# Designing a minibinder for a bacterial lysophospholipase

Target, a bacterial lysophospholipase: MENDAMAGRSSRTFIDEGRWDGVCAALKPGDFLFIQFGHNDGGAINTEKARGTIPGNGDESKVYKMETTKRNQVVYSYGWYIRKYIRDARLKGAVPVVVSPVPRDRWKDGKVERNDNSYGKWAKEAAEMEGAFFIDVNKLVADKYDAMGHDEVTKLFMADHTHTKYQGALLNASIIMEGVRSLSQLGLNKYVK

Starting binder: MDDDDELRYLRIGGARFRYRLYTSARDDRALSWADFFDDDGRLRPTPPDSSSLQSAILILSPE

The predicted pose of the binder on its target:
């Protein structure tokens, strides 16, 4: 329970804390690497949990003093980190697949809020720039949520409107698998004997 | 002594993959979308009650 504040690393802090180095050590040629970040990248960059990234998919960077560690560090854009994951995976012979974030239980004018002008857009751009596979889970799940409607979707979420209950996780997992299966028709099957 | 003594598998399209999950969460109880499916690609009847999907890195290794 106390780990909620430590859970949910961003695209940056996953690298900063050595987790990405561990993944890279485990990658083998022919592996498929699914990359899904975004929910935590929107947080504060150097205050509070200090896990944010610069919004966007540019090459800008800035030096921040991290209130958590009291150290200066360079922080890049969200998309810059996604592009780094893609390039690093390819150096190991892996096939990168970028996955946009699932939507939260937030609504405007009867429609669930999407990330098609934010982290979903930037994930897609990063994948396109690097020529990586992309599964637009944000769109796929949001389309389903819009069809179900606000009242039914809210029943699938915890009180924080961000974490799902079991049935919501099941729905989202099913939709993600549909997206993965569609991608496999285009390429994944040729790596299996 | 191998950390992968309890291998996890997932079937996609007629192909079978071994998978490893590296969640953004620090605790070992975080789940990915892959954890909701059995070896044959069917939804598990009873996933853990406190399940939530996490932003994650997932490796699928062809078998």
């Amino acid at each position: 329970m106390e780990n909620d504040a430590m859970a949910g690393r961003s695209s940056r802090t996953f690298i900063d804390e050595g987790r990405w180095d561990g993944v890279c050590a485990a990658l083998k040629p022919g592996d498929f690497l699914f990359i899904q970040f975004g929910h935590n990248d929107g947080g504060a960059i150097n205050t509070e949990k200090a896990r944010g990234t610069i919004p966007g998919n540019g090459d800008e960077s800035k030096v921040y003093k991290m209130e958590t560690t009291k150290r200066n560090q360079v922080v890049y854009s969200y998309g810059w980190y996604i592009r780094k994951y893609i390039r690093d995976a390819r150096l190991k012979g892996a096939v990168p697949v970028v996955v946009s974030p699932v939507p939260r239980d937030r609504w405007k004018d009867g429609k669930v809020e999407r990330n098609d002008n934010s982290y979903g857009k930037w994930a897609k751009e990063a994948a396109e720039m690097e020529g990586a596979f992309f599964i637009d889970v944000n769109k796929l799940v949001a389309d389903k949520y819009d069809a179900m409607g606000h009242d039914e979707v809210t029943k699938l979420f915890m009180a924080d409107h961000t974490h799902t209950k079991y049935q919501g996780a099941l729905l989202n997992a099913s939709i993600i698998m549909e997206g993965v299966r569609s991608l496999s028709q285009l390429g994944l099957n040729k790596y299996v004997k | 002594m191998d950390d992968d003594d309890e291998l996890r598998y997932l079937r996609i399209g007629g192909a079978r993959f071994r998978y490893r999950l590296y969640t953004s969460a620090r605790d070992d109880r975080a789940l990915s979308w892959a954890d909701f499916f059995d070896d044959d690609g069917r939804l598990r009847p009873t996933p853990p009650d406190s399940s939530s999907l996490q932003s994650a890195i997932l490796i699928l290794s062809p078998e």

All structures and outcomes below are computed predictions, and none has been confirmed by experiment.

## The binder's strands and neighboring loops

Design 1 introduces F17M, R26W and S61N and is predicted to bind much more weakly than the starting binder, which remains the template, the best design so far. In the binder, Phe17 rests against target Phe32 and Val192, Arg26 forms a salt bridge with target Glu17, and Ser61 hydrogen-bonds to target Asp31. The variant cannot be placed reliably, so which change matters most is unknown.

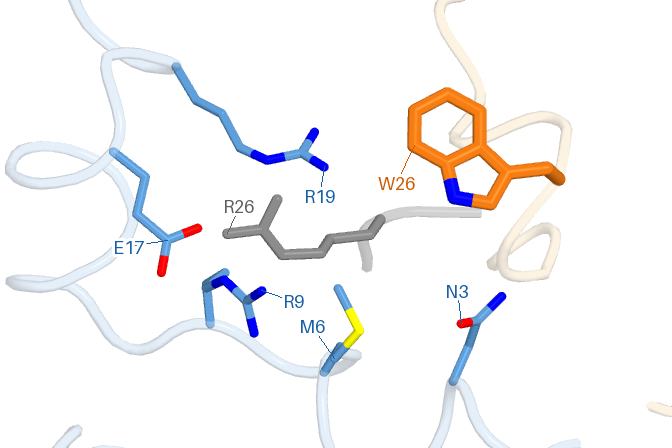
R26W overlaid on the template's pose, with the old side chain gray, the new one orange, and target residues including Arg9, Glu17 and Arg19 blue. The close-ups each come from a single predicted structure, whose polar contacts are dashed; a bond that most other predictions lack is treated as absent in the text.

With L10V and I57E, design 2 is expected to be a far weaker binder. It has no dependable pose, but the template's Ile57 sits in a hydrophobic pocket that includes target Phe14, Trp20, Ile35 and Phe37. Burying a carboxylate there is probably costly, although shortening Leu10, which touches target Met177, may contribute.

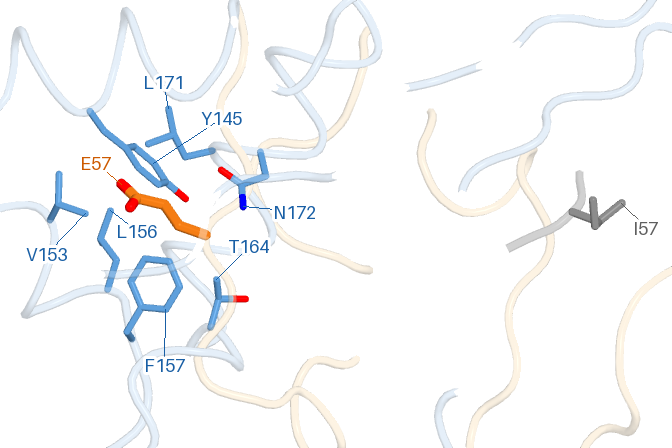
I57E overlaid on the template's pose, with target Tyr145, Phe157 and Leu171.

Design 3 combines R16D, L53I and A56E and is predicted to bind worse. Ile53 keeps only target Ala169 from leucine's patch, losing target Asn172 and Ala173. Glu56 adds a hydrogen bond to target Arg9's backbone, while binder Ser24 loses its own. Position 16 makes no lasting contact either way.

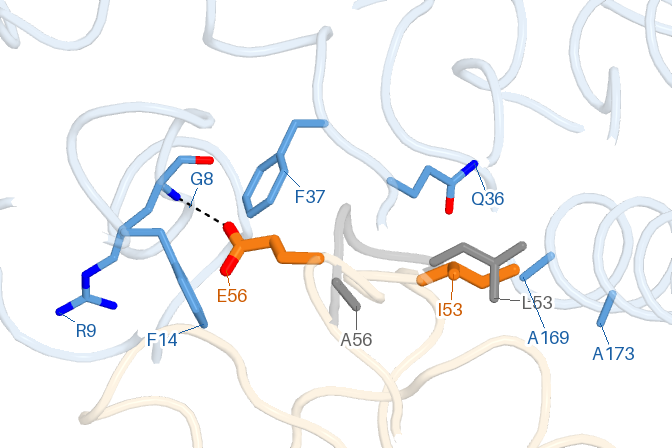
A56E and L53I with target Arg9, Gln36, Phe37 and Ala169.

The mutations S24A and A56Y in design 4 are expected to help, and it becomes the template. Ala24 stays against target Gly8 and Arg9. Tyr56 preserves the backbone pairing with target Gln36 and adds packing and another hydrogen bond there. Nearby, binder Ser50 and Ser52 gain hydrogen bonds to target Tyr166 and Thr164, respectively, suggesting a better seated loop.

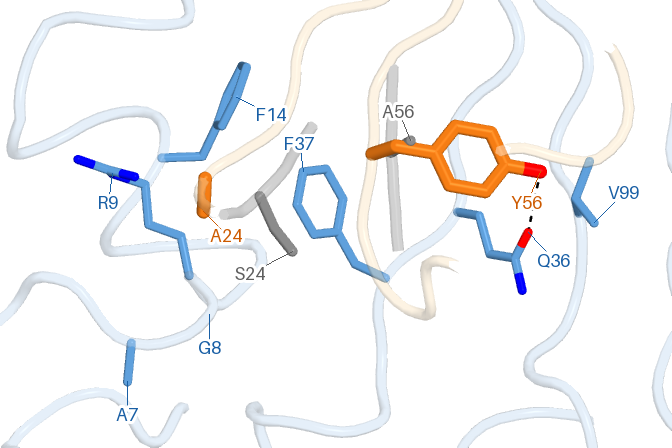
S24A and A56Y with target Gly8, Arg9 and Gln36.

Design 5, carrying W33G, L43T and Y56L, is predicted to bind far worse, and its placement is uncertain. The template's Trp33 spans target Phe34 and the target helix bearing Ala173, Ile176, Met177 and Val180, a surface glycine cannot cover. Replacing Leu43, beside target Leu170, and removing the Tyr56 ring may compound the loss.

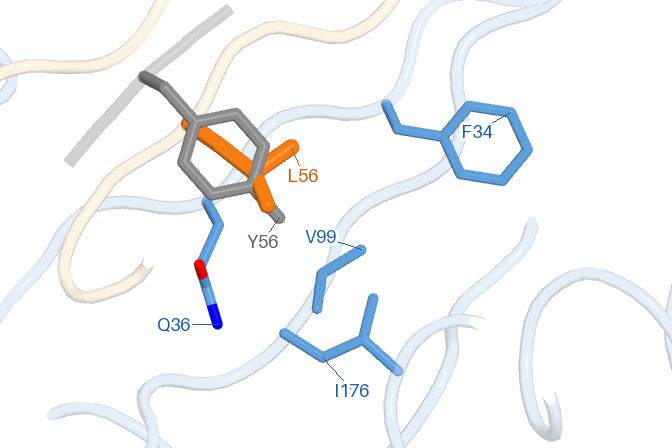
Y56L with target Phe34, Gln36, Val99 and Ile176.

## The rim of the interface

In design 6, A15R, P48E and E63L are predicted to strengthen binding, and all are carried forward. The long Arg15 side chain reaches target Val192, where alanine makes no consistent contact. Position 48 still only grazes target Tyr166, and position 63 remains unengaged. The new packing is a plausible but unisolated cause.

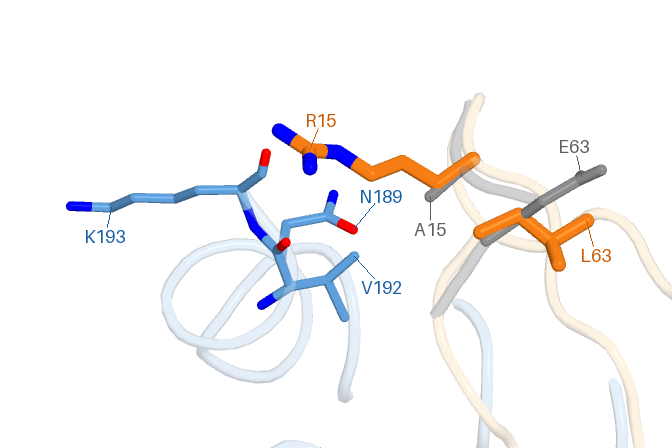
A15R and E63L with target Asn189, Val192 and Lys193.

Design 7 adds R26D, S51T and S52L and is predicted to bind more tightly, becoming the template. Arg26 sits near the likewise positive target Arg19, whereas Asp26 forms a salt bridge with target Arg9. Thr51 hydrogen-bonds to target Thr164's backbone, and Leu52 trades a hydrogen bond for packing against target Ala169 and Asn172. These gains apparently outweigh backbone hydrogen bonds lost at binder Ser50 and Gln54.

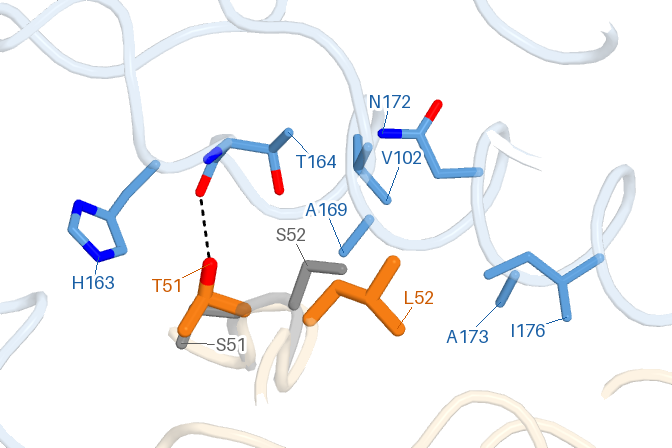
S52L and S51T with target Thr164, Ala169 and Asn172.

Design 8 makes the reversions A24S and D26R, and predicted binding is about unchanged, so the template stays. Ser24 still hydrogen-bonds to target Arg9, but the salt bridge from position 26 disappears. Unless these effects cancel, the earlier gains probably owe more to Tyr56 and the Thr51–Leu52 pair.

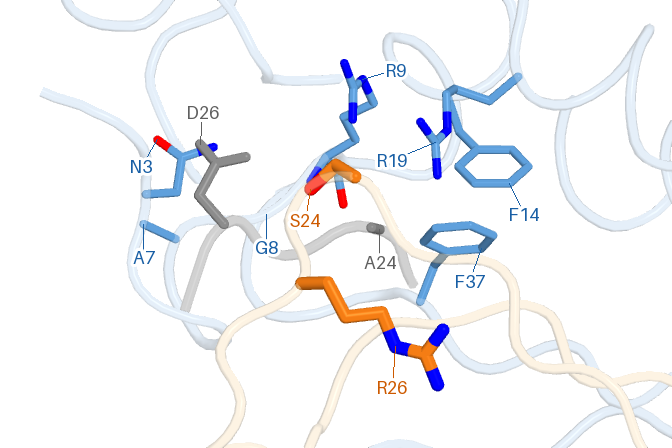
A24S and D26R with target Gly8, Arg9 and Arg19.

## The paired strands and adjoining helices

With Y22I, T23H and L58Y, design 9 is predicted to bind much more weakly. Ile22 still meets target Val23, and His23 remains marginal. Tyr58 keeps leucine's backbone pairing and packing with target Phe34, but binder Trp33 loses that residue and Ile57 loses target Val23. The larger ring may crowd the core, though it is not tested alone.

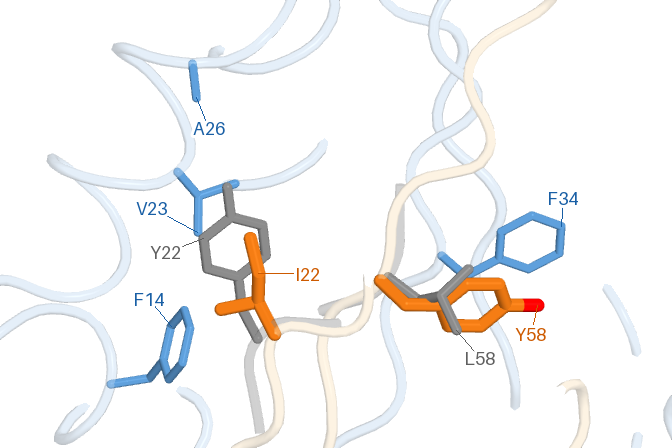
L58Y and Y22I with target Phe14, Val23, Ala26 and Phe34.

The mutations of design 10, F17K, W33F and E48M, are expected to hurt greatly. No reliable pose emerges. Judging from the template, lysine would bring charge to target Phe32, and phenylalanine would cover less of the target helix than tryptophan does. Position 48 has little contact to lose.

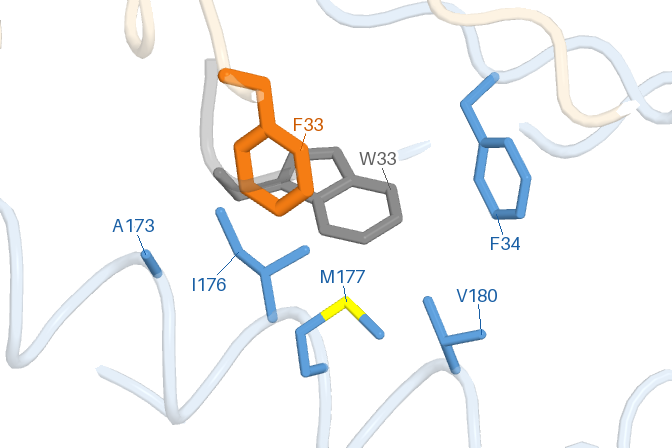
W33F with target Phe34, Ile176, Met177 and Val180.

Design 11 carries R11Y, L60M and S61A and is expected to be a much weaker binder. In the template, Arg11 is peripheral, while Leu60 pairs with target Phe32's backbone and leans on target Phe34. Alanine lacks the hydroxyl through which Ser61 bonds to target Asp31. This strand may loosen, but the variant's pose is too uncertain to tell.

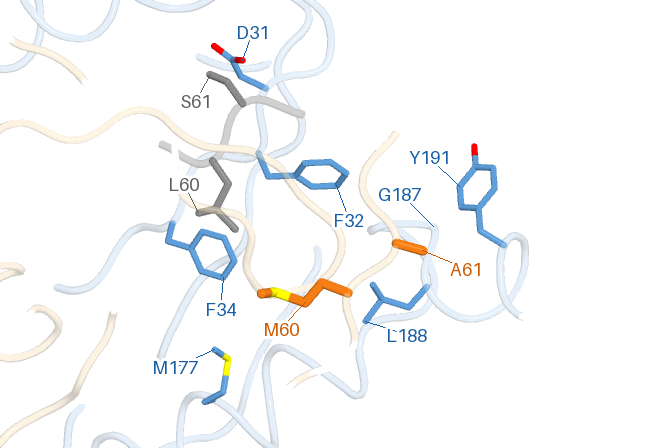
L60M and S61A overlaid on the template's pose, with target Asp31, Phe32 and Phe34.

G13W, Q54H and I57F leave design 12 predicted to bind about as well as the template, which is retained. Phe57 occupies the same pocket as isoleucine, suggesting room for another hydrophobic shape. Trp13 gains target Phe32, Val180 and Arg181, and His54 packs more widely but loses glutamine's hydrogen bond to target His39. Bonds lost at target Arg9 may also offset the added packing.

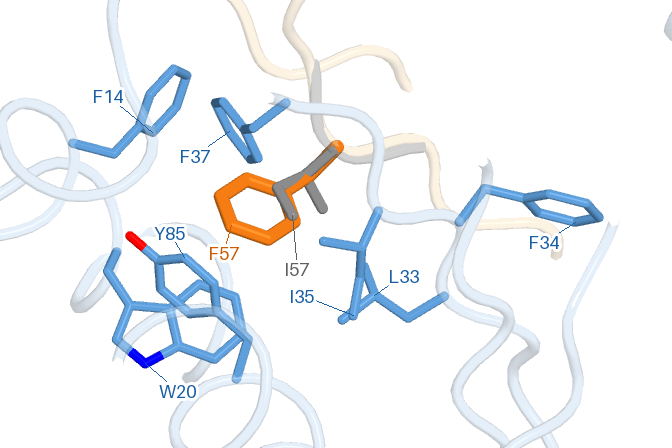
I57F with target Phe14, Trp20, Ile35 and Tyr85.

Design 13 introduces G41W, E48Y and I59Y and is predicted to bind far worse. Trp41 replaces a backbone hydrogen bond to target Arg181 with packing there and on target Met177, while binder Leu10 and Ile12 lose their hold on that helix. Tyr59 gains target Val23 and Leu33 but leaves target Asp31, and Tyr48 stays marginal. The added bulk seems to displace existing contacts.

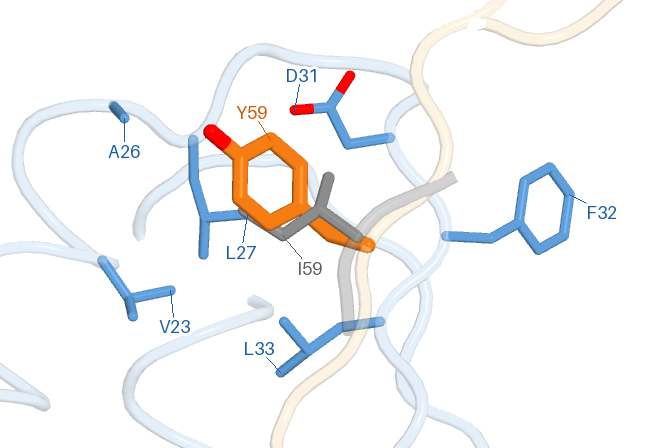
I59Y with target Val23, Leu27, Asp31 and Leu33.

## The loops near target Tyr166 and the strand edges

In design 14, R11W, F36V and E48L are predicted to weaken binding sharply. Phe36 lies across target Ala169, Leu170 and Ala173, which valine appears too short to reach. The binder shifts, and its Trp33 separates from target Phe34 and Ala173. Positions 11 and 48 make little contact before or after.

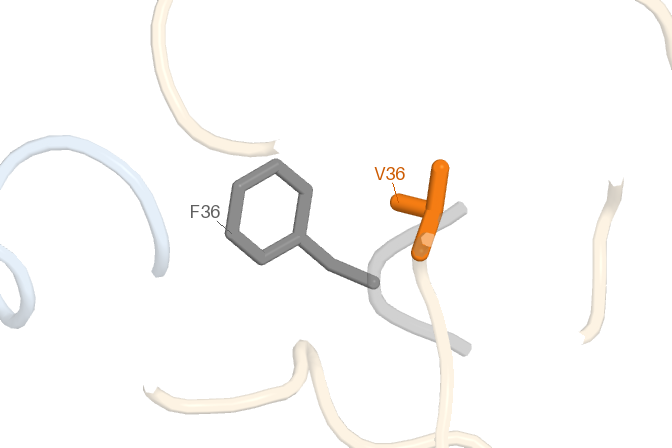
F36V with the old binder overlaid on the new pose and no target residue near enough to draw.

Design 15, with A24M, E48Y and L52K, is predicted to bind much more weakly. Met24 adds contact with target Phe37, and Tyr48 only brushes target Tyr166. Lys52 leaves leucine's site on target Ala169 and Asn172 for target His163, and binder Thr51 loses its bond to target Thr164. A charged side chain probably suits that helical site poorly.

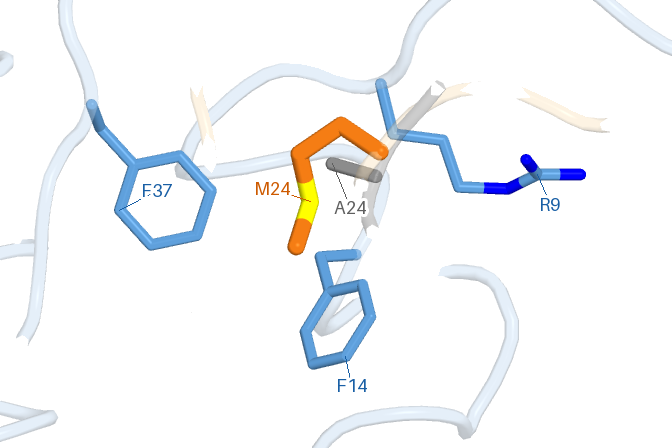
A24M with target Arg9, Phe14 and Phe37.

Together, F17E, L52K and P62F are expected to hurt design 16 severely, and no trustworthy pose results. Charges replace the hydrophobic Phe17 and Leu52, and a bulky ring replaces the proline beside target Gly30. Any of these could be responsible.

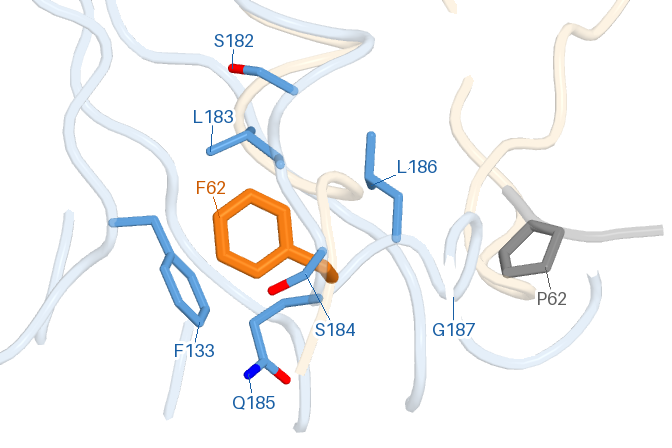
P62F overlaid on the template's pose, with target Phe133, Leu183 and Leu186.

Design 17 combines Y22F, A25E and T46L and is predicted to bind better, becoming the template. Phe22 keeps tyrosine's contact with target Val23, while Glu25 and Leu46 remain at the fringe. Binder Asp26 gains target Ala7, and Ile59 gains target Ala26, but these small changes do not clearly explain the improvement.

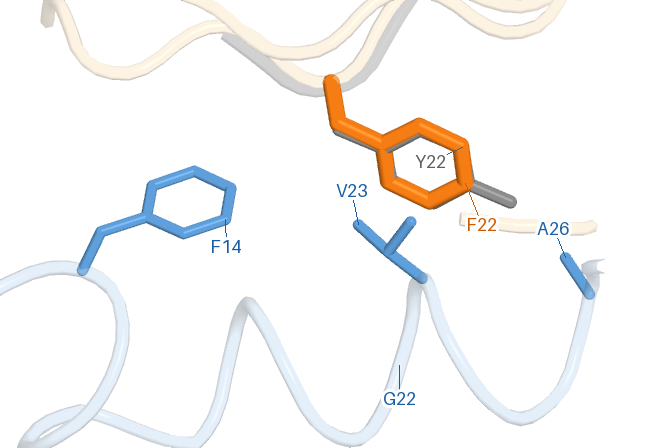
Y22F with target Phe14, Gly22, Val23 and Ala26.

With G13R, R20I and P62D, design 18 is expected to be a far weaker binder, and its position is unresolved. Gly13 and Arg20 scarcely touch the target in the template, and Pro62 rests on target Gly30. A disturbed binder fold or repulsion from target Asp31 is possible, but the contacts establish neither.

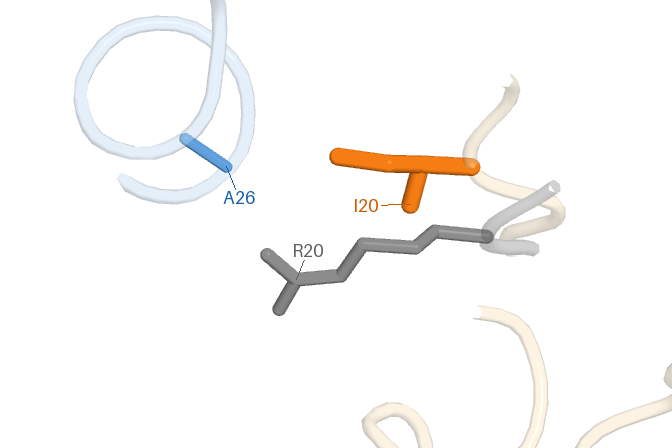
R20I overlaid on the template's pose, with target Ala26.

## The complete interface

The best overall is design 17, predicted to bind far more tightly than the starting binder. It carries A15R, Y22F, S24A, A25E, R26D, T46L, P48E, S51T, S52L, A56Y and E63L.

Final binder: MDDDDELRYLRIGGRRFRYRLFTAEDDDRALSWADFFDDDGRLRPLPEDSTLLQSYILILSPL

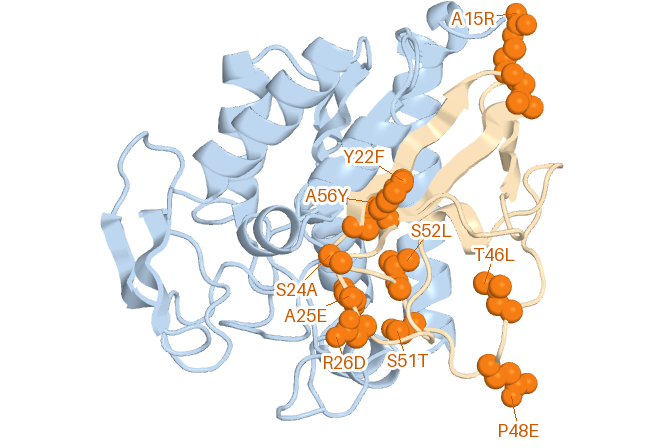
The final complex, with the target pale blue, the binder pale orange and side chains that differ from the start as orange spheres.

The predictions favor a binder strand whose positions 56, 58 and 60 pair with the backbone of target Gln36, Phe34 and Phe32. Along it, they favor tyrosine at 56, a hydrophobic pocket filler at 57, aliphatic side chains at 58 through 60 and a small hydrogen-bond donor at 61. Against the target helix, the preferred binder residues are the large aromatics Trp33 and Phe36 and the nonpolar Leu52, with Thr51 hydrogen-bonding alongside. Phe17 supplies a further aromatic contact on target Phe32.

Rim positions such as 24 and 26 appear more tolerant. Because the mutations come in groups, individual preferences remain inferences, but the predictions argue against charge at binder positions 17, 52 and 57, smaller side chains at 33 and 36, and extra bulk at 41, 58 and 59.